Researcher: The target is a Rha family transcriptional regulator from Enterobacterales.

Target sequence: MNRAKTIQLIHIARNKLDVSDDAYRVMLQNLTGKDSCSKMDDRQLANVLAHLRGRGFKISGKPREMPMADFPMGRKIWVLWQDLAKAGLVRDKSQKALDAWLLRETGVAQLVWLQQEPEQAHQAIEKLKQWLGRK

Starting nanobody sequence: QVQLQESGGGLVQSGGSLRLSCAASRNIDDFGNMGWYRQAPGNQRELVASITSAGNTTYVDSVKGRFTISRDIAENTVYLQMNSLNPEDTAVYYCKGLINRGSSPTRYWGKGTQVTVSS

Here is the predicted structure of the unmutated complex.
Amino acid sequence: MNRAKTIQLIHIARNKLDVSDDAYRVMLQNLTGKDSCSKMDDRQLANVLAHLRGRGFKISGKPREMPMADFPMGRKIWVLWQDLAKAGLVRDKSQKALDAWLLRETGVAQLVWLQQEPEQAHQAIEKLKQWLGRK
Amino acid sequence: QVQLQESGGGLVQSGGSLRLSCAASRNIDDFGNMGWYRQAPGNQRELVASITSAGNTTYVDSVKGRFTISRDIAENTVYLQMNSLNPEDTAVYYCKGLINRGSSPTRYWGKGTQVTVSS
Repeated sequence: MNRAKTIQLIHIARNKLDVSDDAYRVMLQNLTGKDSCSKMDDRQLANVLAHLRGRGFKISGKPREMPMADFPMGRKIWVLWQDLAKAGLVRDKSQKALDAWLLRETGVAQLVWLQQEPEQAHQAIEKLKQWLGRK
Repeated sequence: QVQLQESGGGLVQSGGSLRLSCAASRNIDDFGNMGWYRQAPGNQRELVASITSAGNTTYVDSVKGRFTISRDIAENTVYLQMNSLNPEDTAVYYCKGLINRGSSPTRYWGKGTQVTVSS
């Protein structure tokens, strides 16, 4: 990954994780001894990006358990989806299938974006609970 | 640029009905969802009802059975039919649209229309 792209990803990660300017600068200083990405070498930039990934920023990943559930309603939605699959009510337990269901039922295309739509996240939870509890 | 314009608000007596309209400046199928929110004085803005491009609806418990959200694709308009109104429904009602584009969703809001329910 080249330098310019790494810096771009760091800015995207800061924004998605809603890191305040003060917290961001303290983080950069603690990790690298520098207060801006422009002063860092490629190794330092990779270290910052790796740290932000540890805090929940995802660039890509293998299909598996939901790669981030760092907000309470998101974790609950993921667990309910897995429970539906275990109960045989959902054939595909993957995140892609959950995102497709979320798009149909909430209009929001990705689970992580529901953090910005708490009312829709709440309604999705209620729909999933009702589905799981059907007799 | 996307614009949403509400109409149909006003003063109505308890037990009455109103229909709110939200006209969009673009094809409403481009929104992942559209919906209605309301804000009473001293309260946070809250979801009332939403409808997705697939036609799936969501209502908060306080309005279920009384309010109906619907779409007219040909008119690029979303409606909220409000029946059996009571004074607790008094609020400014806002239309919202959400588009799933780019790295995060984009949200658009109307200016709001006042609904006042007298006892």

Modeller: All the structures and outcomes here are computed predictions, untested by experiment.

Researcher: Numbering each chain sequentially, the first replacement is Thr57Ser in the binder's CDR2, where the threonine's backbone hydrogen-bonds to target Lys127. Is this mutant going to bind worse?

Modeller: No, about equally in the prediction, so Thr57 stays. Serine only grazes Lys127, and binder Ala54 and Asn56 lose their packing against target Arg104 and Glu105 respectively, apparently at little cost.

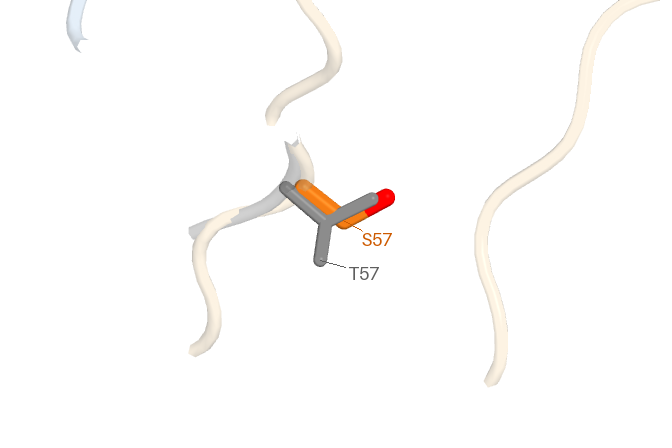
Thr57Ser, with the old side chain gray and the new one orange; target residues, blue in close-ups, are too distant to appear here. These views use one predicted model apiece and draw its polar contacts as dashes; some don't hold up in repeat predictions, and the text doesn't count them.

Researcher: Leu98 in CDR3 rests against target Glu117. Describe the change in predicted affinity from Leu98Asn.

Modeller: It falls steeply, and the binder can't be placed reliably. I infer that this spot needs leucine's nonpolar bulk, which a polar amide can't supply.

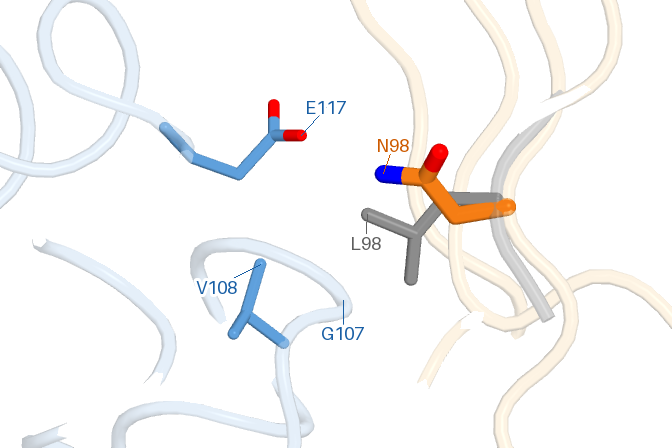
Leu98Asn, with target Gly107, Val108 and Glu117.

Researcher: In CDR3, Ser103's backbone hydrogen-bonds to target Trp113, while Ser104 brushes target Trp113 and Gln116. If the best design so far acquires Ser103Tyr/Ser104Gly, which way does binding move?

Modeller: Upward, the model predicts, and both replacements are carried forward. Each new residue only skims Trp113, but binder Pro105 gains packing against Gln116. Glycine may let the loop settle more comfortably, though this mutant can't separate the two replacements.

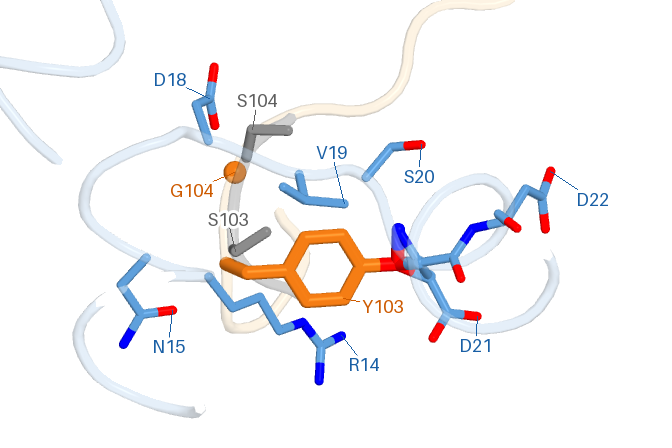
Ser103Tyr/Ser104Gly, with target Arg14, Asn15 and Asp18 through Asp22.

Researcher: Binder Tyr103 now has that faint contact with target Trp113. Does Tyr103Gln disrupt association?

Modeller: No, predicted association is essentially unaffected, and tyrosine stays. Glutamine meets Trp113 just as lightly, suggesting that the aromatic ring contributes little.

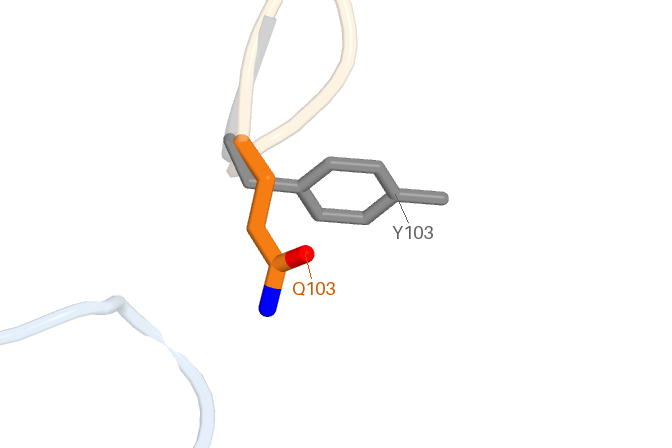
Tyr103Gln, with no target residue near enough to draw.

Researcher: Tyr103His/Arg107Glu changes that tyrosine along with CDR3's Arg107, which hydrogen-bonds to target Gln116 and both packs and forms a salt bridge with target Glu117. Statement: this would impair recognition. True?

Modeller: True, predicted recognition is severely impaired, and no dependable pose emerges. Putting a negative charge beside Glu117 is the likely cause, although the histidine isn't tested separately.

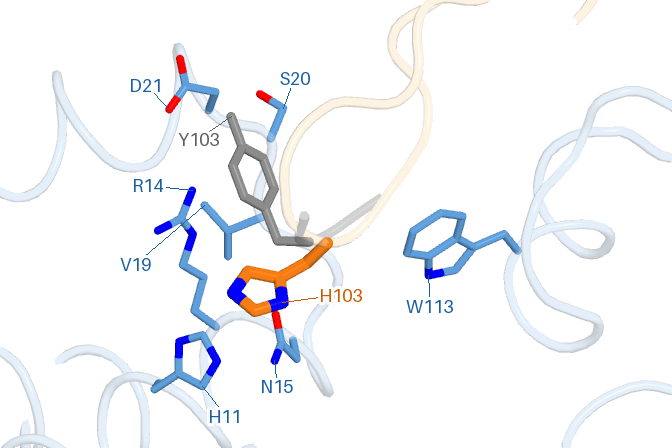
Tyr103His from this pair, with target residues including His11, Arg14 and Trp113.

Researcher: Arg107Leu alone puts a nonpolar side chain in place of the binder's link to target Gln116 and Glu117. Gain, loss, or wash?

Modeller: A large predicted loss. The pose shifts, and leucine still lies against Glu117 but makes neither the salt bridge nor the hydrogen bond. Packing alone seems insufficient here.

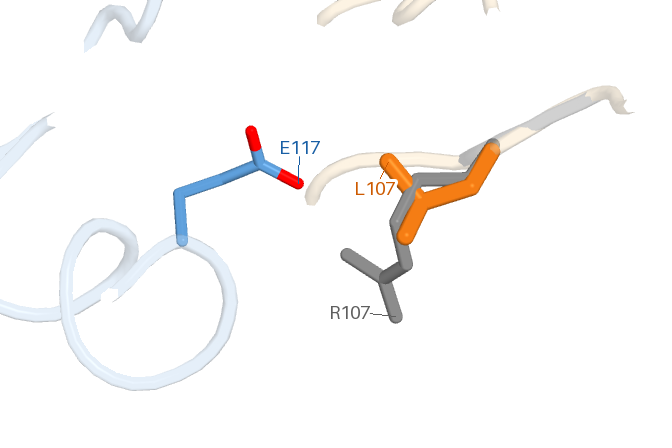
Arg107Leu, with target Glu117.

Researcher: In CDR3, Asn100 hydrogen-bonds to the backbone of target Gly107 and Ala109 and packs against Ala109 and Trp113. Binder Pro105 leans on target Trp113 and Gln116. Is Asn100Val/Pro105Gln going to bind worse?

Modeller: Yes, far worse in the prediction. Valine hardly reaches the target loop, while glutamine finds target Val108 and the Trp113 backbone. The binder shifts, and its Asn56 and Arg107 each lose a hydrogen bond. Losing asparagine's amide, proline's rigidity, or both could be responsible.

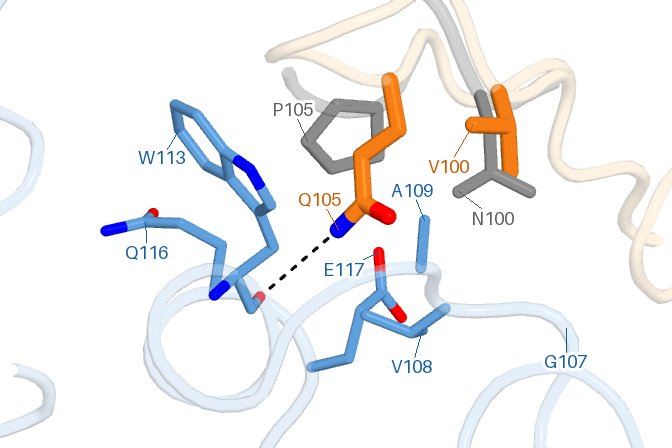
Asn100Val/Pro105Gln, with target Gly107 through Ala109, Trp113, Gln116 and Glu117.

Researcher: Ser50 in CDR2 hydrogen-bonds to target Gln120, and binder Tyr103 grazes target Trp113. How does predicted affinity change with Ser50His/Tyr103Gln?

Modeller: It falls. Histidine keeps the Gln120 bond, adds one to the backbone of target Glu105 and packs against target Thr106, so the contacts don't explain the drop. Since Tyr103Gln alone is neutral, histidine is the likely cause, perhaps because its bulk drives the accompanying shift in pose.

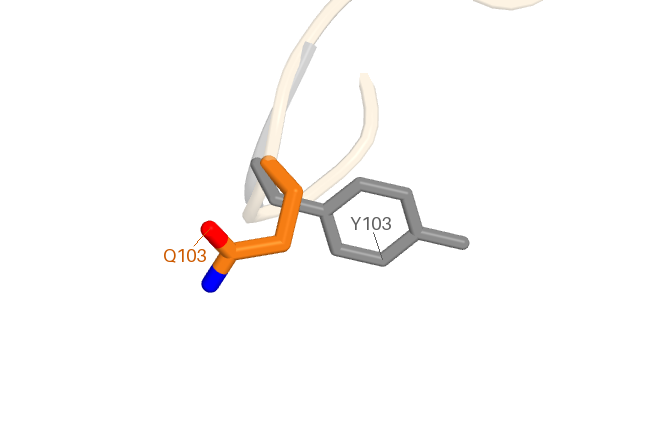
Tyr103Gln from this pair, with no target residue close enough to show.

Researcher: Thr52 in CDR2 lies along target Arg104 through Gly107 and hydrogen-bonds to the Arg104 backbone. Suppose it changes together with Ser50, the partner of target Gln120, as Ser50Thr/Thr52Ile. Where does binding go?

Modeller: Sharply downward, by the prediction. The pose moves, both hydrogen bonds disappear, and isoleucine packs only against target Glu105 and Thr106. Binder Asn56 loses contacts too. This patch probably favors small hydroxyl-bearing residues in a close fit.

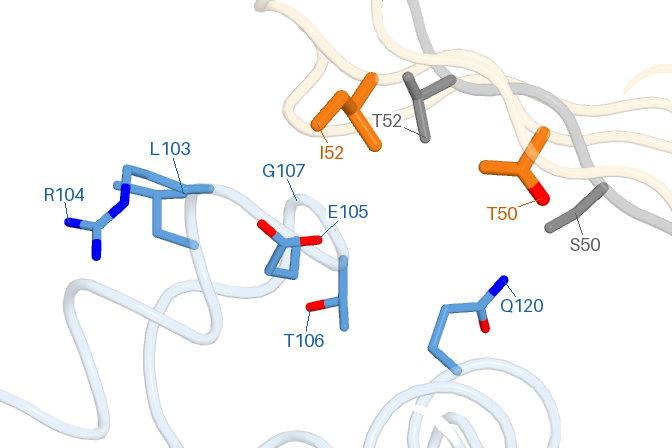
Ser50Thr/Thr52Ile, with target Leu103 through Gly107 and Gln120.

Researcher: Ser50Asn/Thr52Asp keeps those same hydrogen-bonding positions polar. Does it disrupt association?

Modeller: Yes, predicted association is badly disrupted, leaving no trustworthy pose to inspect. Polarity alone apparently isn't enough; the altered shapes or the new charge may fit poorly against the target backbone.

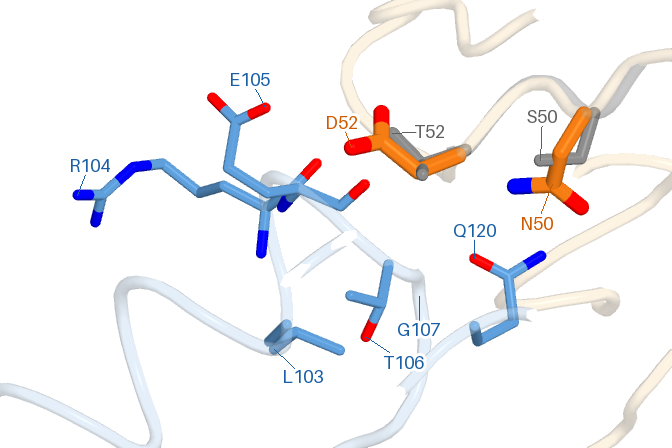
Ser50Asn/Thr52Asp, with target Leu103 through Gly107 and Gln120.

Researcher: Tyr103Phe removes the hydroxyl from the binder residue skimming target Trp113. Is it true that this would impair recognition?

Modeller: Not true; modelled recognition stays steady, and tyrosine is kept. Phenylalanine makes the same marginal contact, so the hydroxyl looks dispensable.

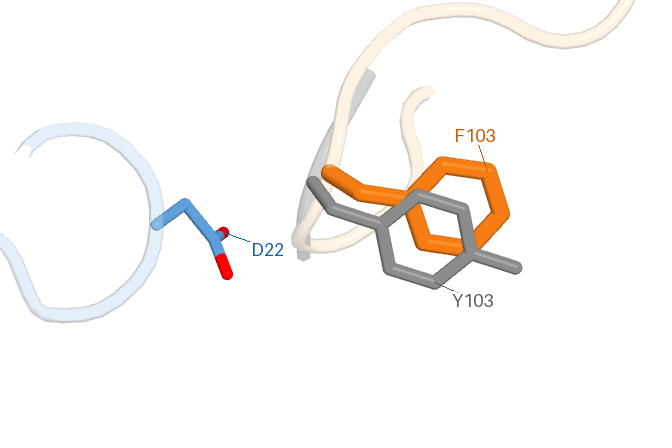
Tyr103Phe, with target Asp22.

Researcher: Quick check on Tyr103Gly, which removes that side chain entirely: gain, loss, or wash?

Modeller: A predicted wash, so Tyr103 remains. Glycine also sits at the fringe of target Trp113. Such tolerance suggests that binder Gly104 matters more in the earlier gain, though it is never introduced alone.

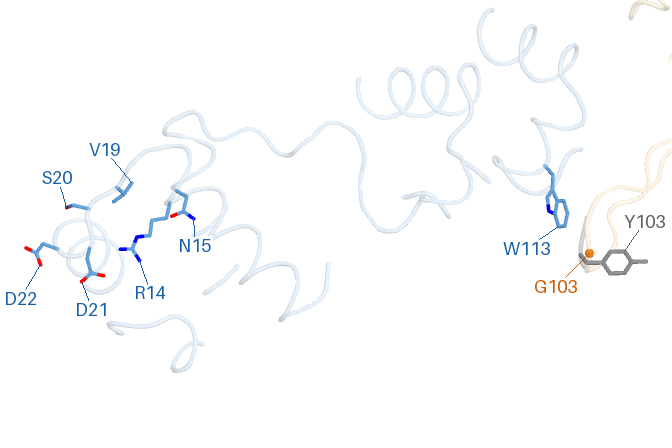
Tyr103Gly, with target residues including Arg14, Asp22 and Trp113.

Researcher: Tyr103Arg/Arg107Met changes both that peripheral tyrosine and the arginine bonded to target Gln116 and Glu117. Is this mutant going to bind worse?

Modeller: Yes, it's predicted to be much worse. Methionine packs against both residues without the polar bonds, and the new arginine only brushes target Asp18 and Trp113. A positive charge seems useful specifically where it can reach Glu117.

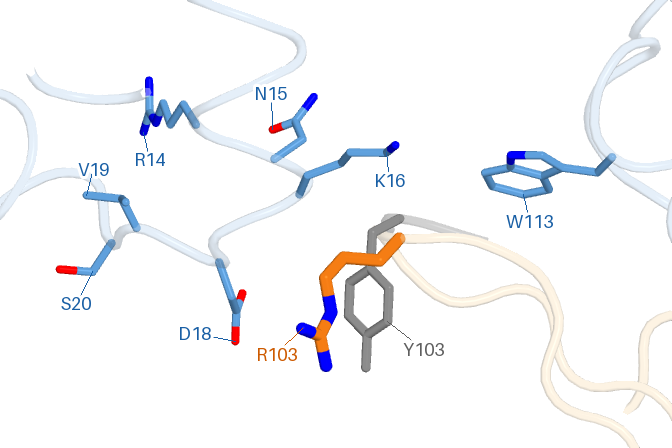
Tyr103Arg from this pair, with target residues including Lys16, Asp18 and Trp113.

Researcher: Asn33 in CDR1 hydrogen-bonds to the backbone of target Thr106, while Arg101 in CDR3 scarcely meets target Trp113. Describe the effect of Asn33Arg/Arg101Tyr on predicted affinity.

Modeller: It drops greatly, with no reliable placement of the binder. A long arginine may not fit where asparagine meets the backbone, but I can't exclude an effect from Arg101Tyr.

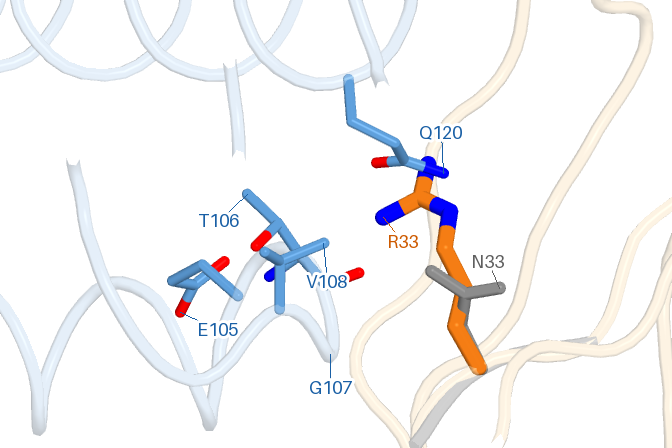
Asn33Arg from this pair, with target Glu105 through Val108 and Gln120.

Researcher: Asn33Gly/Tyr103Ser shrinks the binder residues facing target Thr106 and Trp113. If the best design so far takes both, which direction does binding move?

Modeller: Far downward in the model, again without a credible pose. Binder position 103 tolerates even glycine, so the likelier cause is removing the Asn33 side chain and its hydrogen bond.

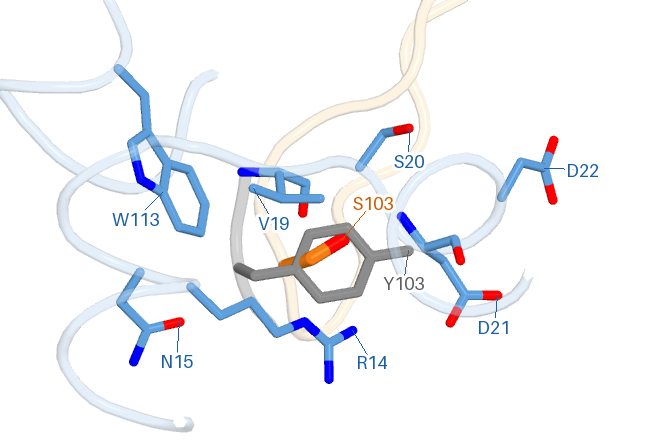
Tyr103Ser from this pair, with target residues including Arg14, Asp21 and Trp113.

Researcher: Asn56 in CDR2 packs against target Arg104 and Glu105, hydrogen-bonding to Glu105 and the Arg104 backbone. Lys96 in CDR3 forms a salt bridge with target Glu117. Does Asn56Arg/Lys96Asn disrupt association?

Modeller: Yes, strongly, according to the prediction. Arg56 gains a salt bridge to Glu105 but sits near the positive Arg104, and Asn96 has no lasting target contact. Binder Ser50 and Arg107 also lose hydrogen bonds. Both repulsion and the missing lysine bridge could contribute.

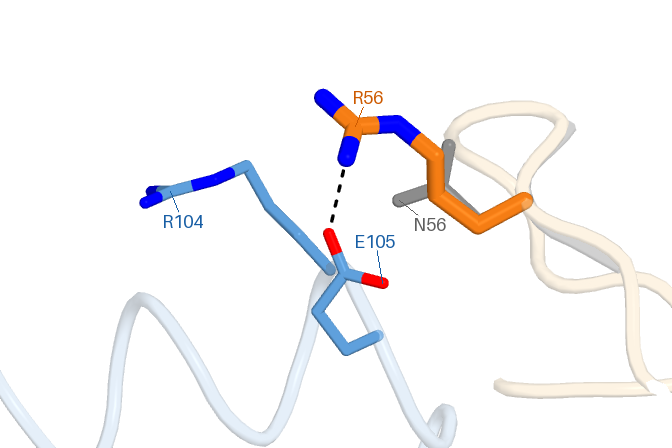
Asn56Arg from this pair, with target Arg104 and Glu105.

Researcher: Binder Leu98 rests on target Glu117, and binder Gly104 grazes target Trp113. Statement: Leu98Met/Gly104Ser would impair recognition. True?

Modeller: True, modelled recognition is impaired. In a shifted pose, methionine packs against target Val108 instead, while serine still just grazes Trp113. Hydrogen bonds appear elsewhere, but binder Thr52 loses its packing with target Arg104. Leucine's branched shape or glycine's flexibility may be what is missed.

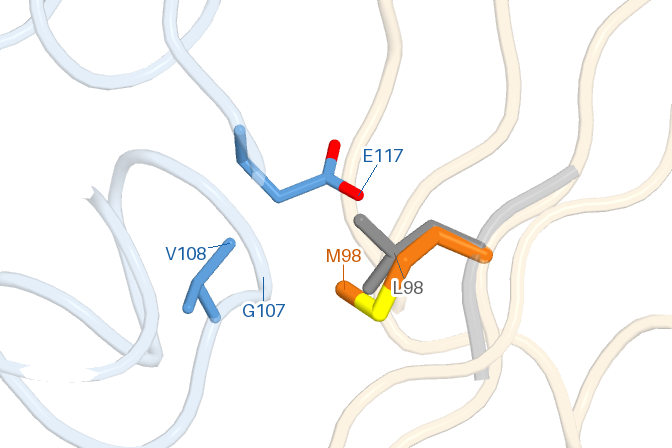
Leu98Met from this pair, with target Gly107, Val108 and Glu117.

Researcher: Asn56Ser shortens the CDR2 residue that packs and hydrogen-bonds with target Arg104 and Glu105. Gain, loss, or wash?

Modeller: A predicted gain, and it is kept. The pose shifts, and serine retains both hydrogen bonds and the Glu105 packing, while no longer packing against Arg104. No added contact explains the gain; perhaps the smaller residue makes those bonds with less strain.

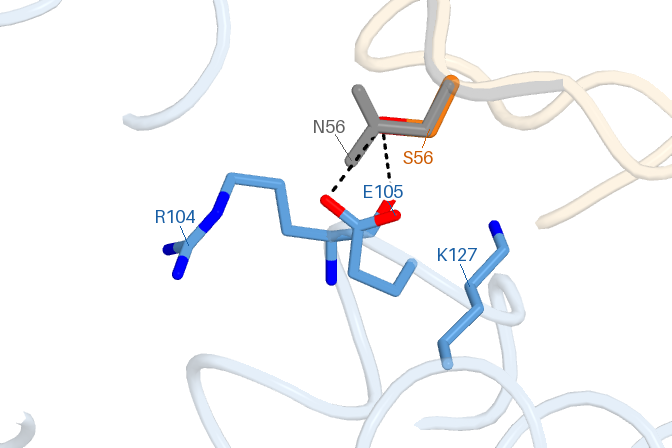
Asn56Ser, with target Arg104, Glu105 and Lys127.

Researcher: Which design is best overall?

Modeller: The one carrying Asn56Ser/Ser103Tyr/Ser104Gly. It is predicted to bind better than the starting nanobody, with moderate confidence in its interface.

Final sequence: QVQLQESGGGLVQSGGSLRLSCAASRNIDDFGNMGWYRQAPGNQRELVASITSAGSTTYVDSVKGRFTISRDIAENTVYLQMNSLNPEDTAVYYCKGLINRGYGPTRYWGKGTQVTVSS

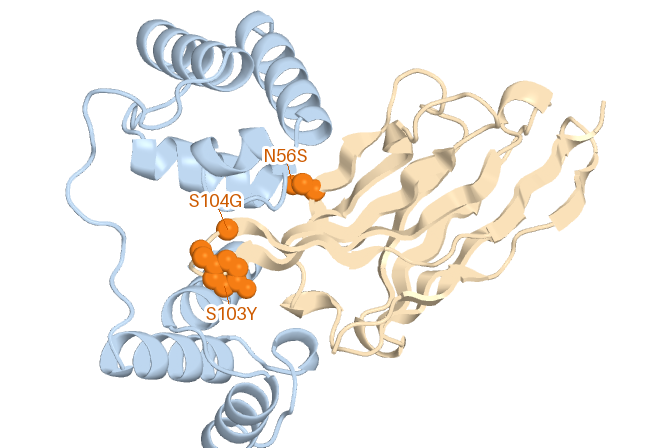
The final complex, with the target pale blue, the binder pale orange and the side chains that differ from the start as orange spheres.

Researcher: What does this target want from a binder?

Modeller: The predictions favor positive charge around target Glu117, supplied by binder Arg107 and probably Lys96, with the nonpolar Leu98 packed alongside. Single replacements give the clearest evidence for Arg107 and Leu98.

Along target Arg104 through Ala109, they favor compact, neutral side chains that hydrogen-bond to backbone: binder Asn33, Thr52, Ser56 and Asn100. The small Ser50 suits target Gln120, and binder Pro105 covers target Trp113 and Gln116, possibly helped by the neighboring Gly104. Apart from Ser56, these preferences are inferred from paired replacements. Binder position 103 is permissive, and position 57 accepts serine.

The predictions argue against removing or reversing the charges facing Glu117, putting a polar residue at binder position 98, stripping the side chain from 33, or enlarging 33, 50, 52 or 56, even when a larger residue offers new contacts.